Target, a ricin B lectin domain-containing protein from Lepista nuda: MSFTGNTLQNASSKLYTDVYGNFFEPGTKIVTYTLNEAPVGTMNQQWRIIPMMTGRNLFVIQSVSTGLYAVVDGTPDINKGIVTGLAPMEWEINTFSGPVSYNIVINVPNTDLFWDVTSSELFTQIILSKKADVPSQMWTPRPTLPSP

Starting design, a 66-residue helical minibinder: MRPEEEREIFERFFREKLLEKAEDNPAIREAAERGVGVSYNVLRALLGPAEYRRVFEAADRQARAQ

The two are predicted to dock like this:
């Protein structure tokens, strides 16, 4: 069962995961930004979080707007950016029950490389950081209603 | 910068570009005149992906330069 139409809000900045400019080209940076309102629309801030049959807590993350997948820009390592890609990548997603409720953390499977936003500046790219159990590495998923 | 101020910058940049292209296209003229009622999907369709990207990035640079 895939999750359709979820926003992902950073627990630190309170900004939302966003395909920059709603550009449809693979390699487009994935950033954080304020929640879009009509008529701009939130489609590039909506994600399908699709469970994989290949392992526990493994998912692909797909942009509702572009149909492209959230992937690492290159070989996974610290400070690599998250971008859109044609081919899916598996992500490890776990719930985190720390001081911020209903949060998830997202990491490269079998590594300590986690999604992180190190600035609250608008359009800051999401990067991989070493696990730190801090709010900048935590995300609040929220189902959204489909846009008309 | 407040979100509404940023939105106004983006809307101005797109309105100005649409007006440049409006002379022979009634759909583009109508979109330029409507302003805030036009989605980014419509803007990309009207301008084409390359011009849409250039305008978006220019507006972003202006907003950050504030």

The site lay mostly in the target's loops. Binder helix 4 rested on target Y20, G21, F23 and F123, helix 3 met target N22, F24 and V40, and helix 1 reached target Y33 and F123.

Every structure and outcome below was computed, and none was confirmed by experiment. Each mutant was compared with the parent, the best design up to that point, and all edits were made in the binder.

## Mutant 1: position 52

Y52->I was predicted to impair binding severely. Binder Y52 had packed against target F23 and hydrogen-bonded to the backbone of target G21, whereas the mutant could not be placed reliably. Isoleucine has neither a ring nor a hydroxyl, so it probably served neither role.

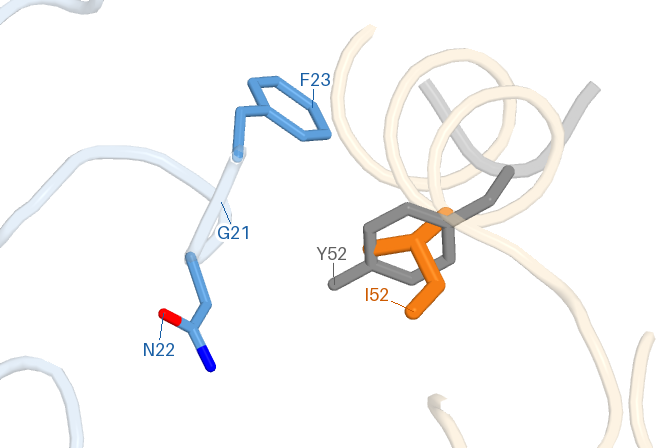
Y52->I beside target G21, N22 and F23, with the old side chain in gray, the new one in orange and target residues in blue. These views use one predicted model apiece and draw its polar contacts as dashes; the text follows the consensus of the predictions, so the two can differ.

## Mutant 2: positions 7, 56 and 57

R7->A + F56->G + E57->Q came out far behind in the prediction, with no dependable binding mode. Binder F56 had nestled among target Y20, G21, F23 and F123, while binder E57 lay against target F23 and binder R7 grazed target V40. Removing the central ring was the likeliest cause, though it was not tested separately.

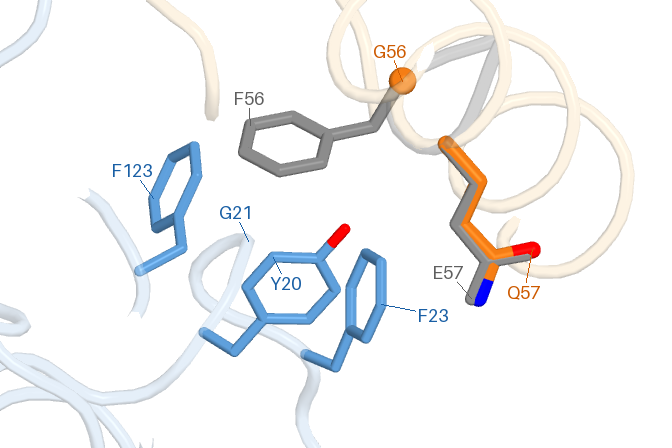
F56->G and E57->Q, overlaid on the parent's pose, near target Y20, G21, F23 and F123.

## Mutant 3: position 60

D60->E made the design much less likely to bind, by the model. Binder D60 had hydrogen-bonded to target Y20 and packed against both it and target F123. Glutamate keeps the charge and adds only a methylene, yet the mutant's placement became uncertain. The old contacts offered no clear explanation.

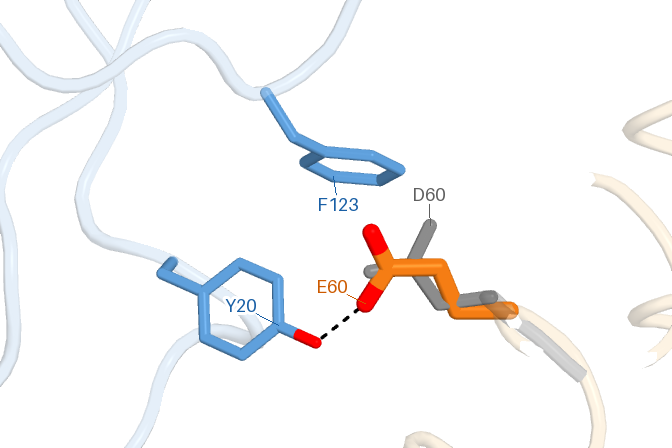
D60->E next to target Y20 and F123.

## Mutant 4: positions 3, 44 and 56

P3->T + R44->F + F56->S was predicted to destabilize the complex greatly, and no convincing pose emerged. Binder P3 had only brushed target T34, but binder R44 had hydrogen-bonded to the backbone of target N22 and leaned on target F24. A phenylalanine side chain cannot make that bond, and serine at 56 would leave the target's aromatic cluster largely uncovered. Either loss might have sufficed.

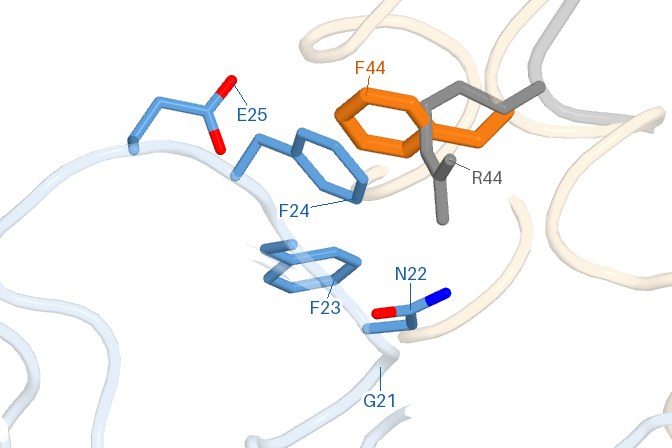
R44->F, overlaid on the parent's pose, along target residues G21 to E25.

## Mutant 5: positions 38, 40 and 60

V38->L + Y40->R + D60->E came out ahead in the prediction and became the parent. Binder L38, like the valine, hardly met target P39. Binder R40 gave up the tyrosine's packing on target V40 and only skimmed target Y33 and N44. Binder E60 kept the aspartate's contacts with target Y20 and F123.

The binder also shifted as a whole. Its P3 now packed on target L15, its E57 on target Y20, and its E6 on target L122 instead of target Y33. The hydrogen bonds from binder E6 to target Y33 and from binder Y52 to target G21 were lost. No single edit could claim the gain. Since D60->E had fared badly alone, glutamate apparently needed the accompanying edits or the shifted pose.

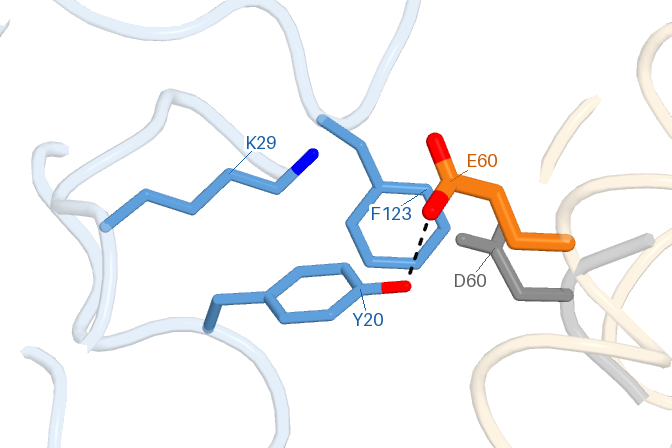
D60->E among target Y20, K29 and F123.

## Mutant 6: position 63

With A63->W, the design fell far behind the parent in the prediction. Binder A63 had made no lasting contact, whereas the tryptophan packed on target L122 and F123. Helix 1 rearranged too: binder M1 reached target E121 and L122, binder E6 regained its bond to target Y33, and binder P3 left target L15. The bulky ring may have disturbed the seating of that helix, but the contacts alone did not explain so large a penalty.

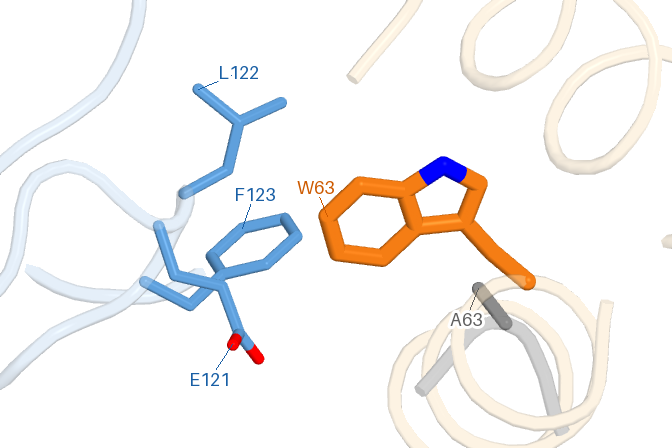
A63->W beside target E121, L122 and F123.

## Mutant 7: position 53

R53->K was predicted to weaken binding sharply and left the pose unresolved. Binder R53 had packed on target F23 and formed a salt bridge with target E25. Lysine preserves the charge, which suggested that arginine's reach and flat guanidinium group were needed to engage ring and carboxylate together.

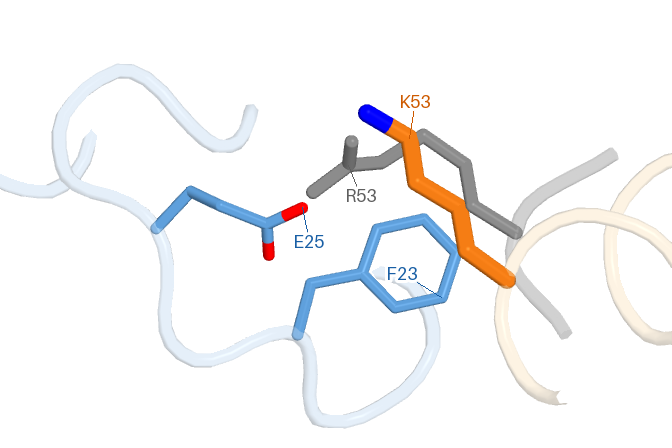
R53->K near target F23 and E25.

## Mutant 8: positions 10, 44 and 56

For F10->V + R44->Y + F56->E, the model made binding far less likely and found no settled arrangement. Binder F10 had packed on target F123, which valine might not reach. Tyrosine at 44 was probably ill placed for the arginine's bond to target N22, and glutamate at 56 would put a charge among the target's aromatic rings. These effects could not be separated.

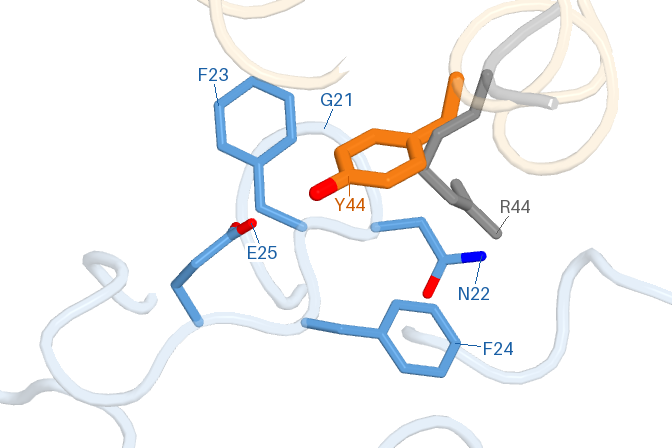
R44->Y, overlaid on the parent's pose, along target residues G21 to E25.

## Mutant 9: positions 6, 7 and 64

E6->N + R7->L + R64->D was predicted to destabilize the complex severely, leaving no trustworthy pose. In the parent, binder E6 packed on target E121 and L122, and binder R7 packed on target Y33 and hydrogen-bonded to target T34. Binder R64 formed a salt bridge with target E121, and both it and binder E6 bonded to the backbone of target L122. Shortening residue 6, making residue 7 nonpolar and reversing the charge at 64 could each have hurt.

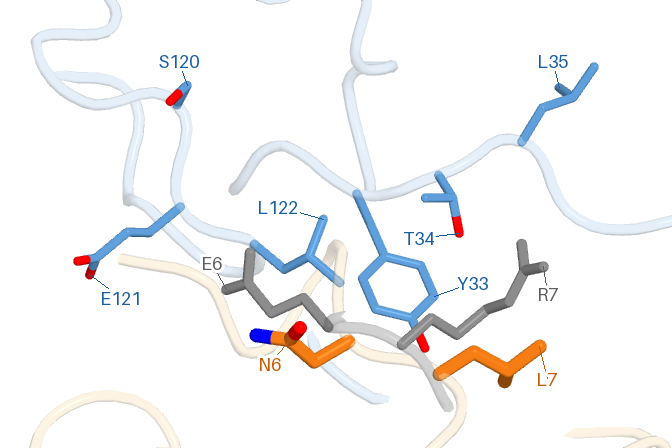
E6->N and R7->L, overlaid on the parent's pose, near target Y33, T34, E121 and L122.

## Mutant 10: position 44

R44->Q left predicted binding essentially unchanged, and the parent was retained. Glutamine kept the hydrogen bond to the backbone of target N22 but lost the packing on target F24. Meanwhile, binder R40 packed on target V40, and binder Y52 recovered its bond to target G21. A flexible hydrogen-bond donor thus seemed to matter more at 44 than a positive charge.

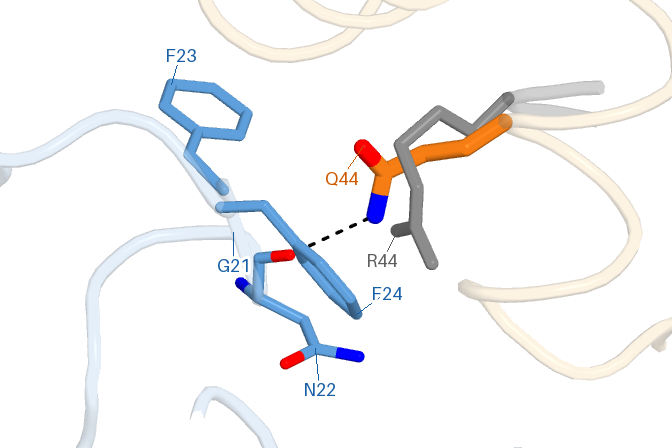
R44->Q beside target G21, N22, F23 and F24.

## Mutant 11: position 53

R53->F finished far behind in the prediction, without a credible pose. A phenyl ring might pack on target F23, but it could not replace the salt bridge to target E25. Together with the lysine mutant, this implied that neither charge nor a flat surface was enough alone.

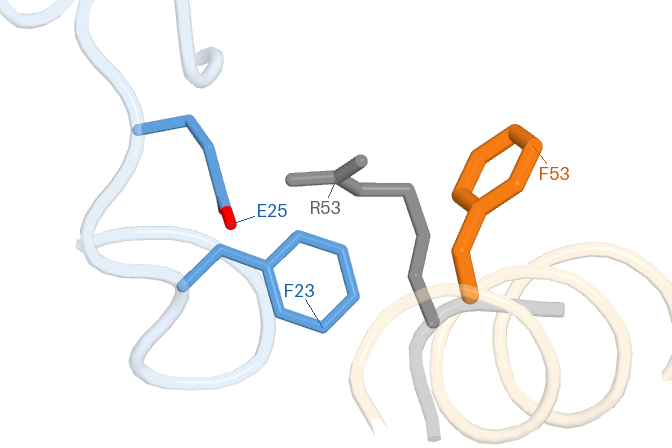
R53->F, overlaid on the parent's pose, near target F23 and E25.

## Mutant 12: position 40

R40->Y was predicted to improve binding, and this mutant became the parent. Where the arginine had only skimmed target Y33 and N44, the tyrosine packed against target G21, N22 and N44. Binder Y52 also regained its bond to the backbone of target G21. The broad ring probably fitted this loop surface better than a mobile, charged chain. The edit restored the starting residue, but with different partners in the shifted pose.

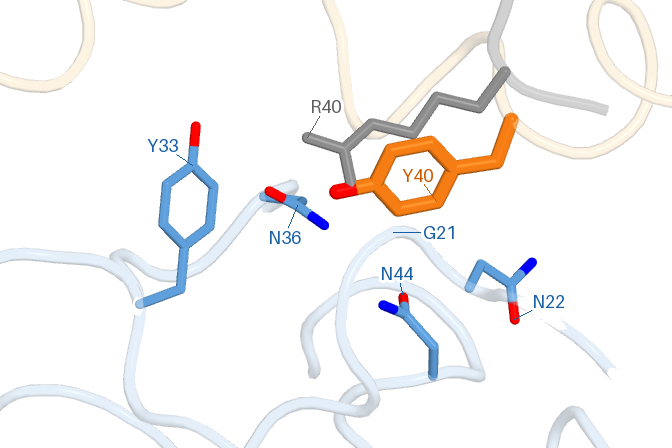
R40->Y among target G21, N22, Y33, N36 and N44.

## Mutant 13: position 44

After R44->L, binding was much less likely, by the model, and the binder had no well-defined position. Leucine could in principle cover target F24, but its side chain cannot hydrogen-bond to the backbone of target N22. Given the tolerance for glutamine, that bond appeared to be the more important contact.

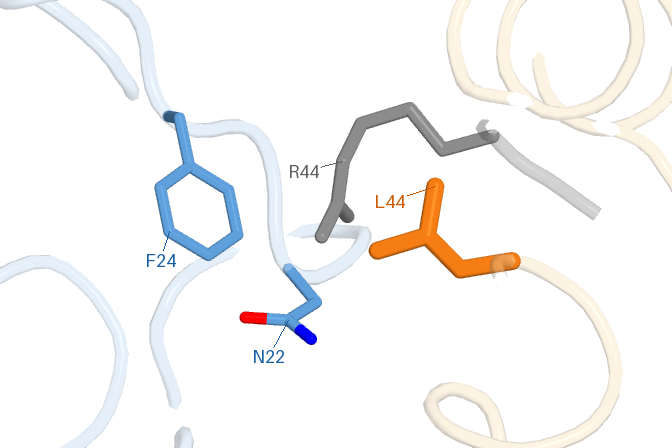
R44->L near target N22 and F24.

## Mutant 14: position 6

E6->Y was predicted to impair binding greatly. The tyrosine packed on target L122 and F123, but lost the glutamate's contact with target E121 and its bond to the backbone of target L122. Binder P3 moved from target L15 to T34, and binder R7 let go of target Y33 and T34, although binder Y40 picked up target V40. The ring seemed to unseat helix 1, costing more than its packing returned.

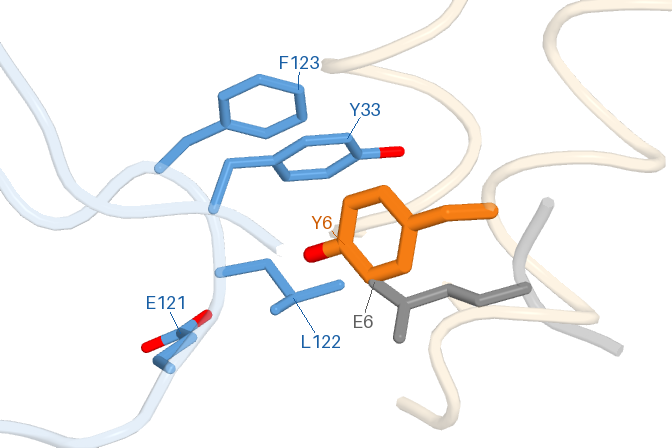
E6->Y, with the parent overlaid on the mutant's pose, near target Y33, E121, L122 and F123.

## Mutant 15: position 40

Y40->N came out behind in the prediction. Asparagine still packed on target N22 but no longer reached target G21 or N44, and binder R7 lost its packing and hydrogen bond with target N36. The smaller side chain presumably covered too little of the surface that tyrosine had filled.

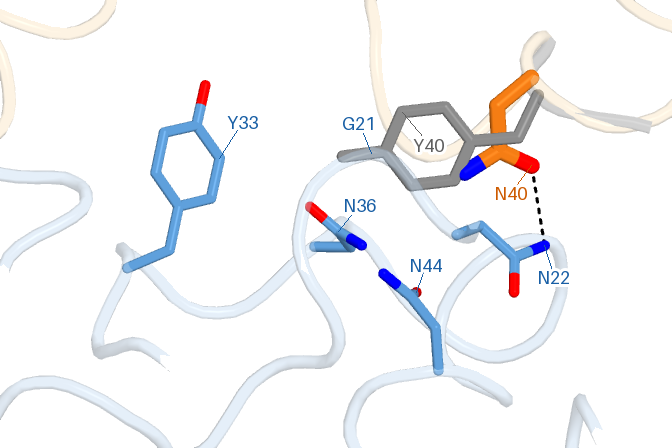
Y40->N among target G21, N22, Y33, N36 and N44.

## Mutant 16: positions 6, 56 and 60

E6->F + F56->N + E60->Q was predicted to destabilize the complex drastically, and no reliable pose remained. The edits removed binder E6's means of bonding to target L122, took binder F56's ring from the target's aromatic cluster, and neutralized the binder carboxylate that had bonded to target Y20. Any of these could have contributed.

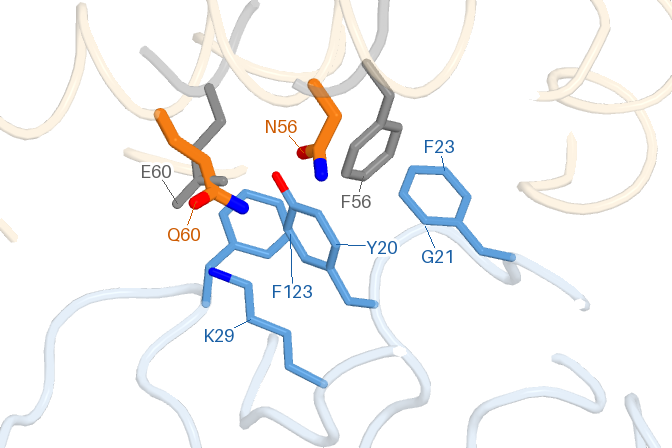
F56->N and E60->Q, overlaid on the parent's pose, near target Y20, G21, F23, K29 and F123.

## The resulting design

Mutant 12 was the best overall, far ahead of the start in the prediction and with a confidently modelled interface. It differed from the start only by V38->L + D60->E. Binder L38 now packed on target E37, though that edit was never tested alone.

Final sequence: MRPEEEREIFERFFREKLLEKAEDNPAIREAAERGVGLSYNVLRALLGPAEYRRVFEAAERQARAQ

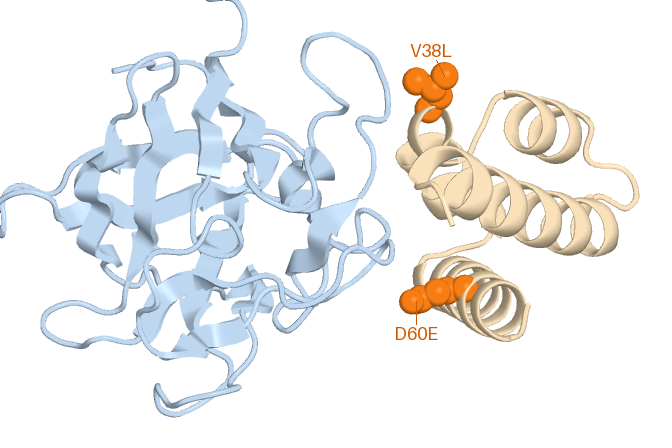
The final complex, with the target in pale blue, the binder in pale orange and side chains that differ from the start as orange spheres.

## What the target wanted

The predictions favored aromatic side chains against the target loop from Y20 to F23: tyrosine at binder positions 40 and 52, and phenylalanine at 56. Binder F56 also shared target F123 with binder F10, although both were only ever changed alongside other edits.

Around this core, the model preferred specific polar partners. Binder position 53 called for arginine to span target F23 and E25. Position 44 took arginine or glutamine to bond to the backbone of target N22, with binder N41 bonding to the same residue. The best design held a carboxylate at 60 against target Y20, but glutamate there was favored only together with L38 and the shifted pose. On helix 1, it used E6 against target E121 and L122, and R7 against target Y33, T34 and N36.

The predictions argued against bulky rings at binder positions 6 and 63, nonpolar residues at 44, and the loss of a ring at 40, 52 or 56. Even conservative swaps, such as lysine at 53 or glutamate at 60 on its own, carried large predicted costs.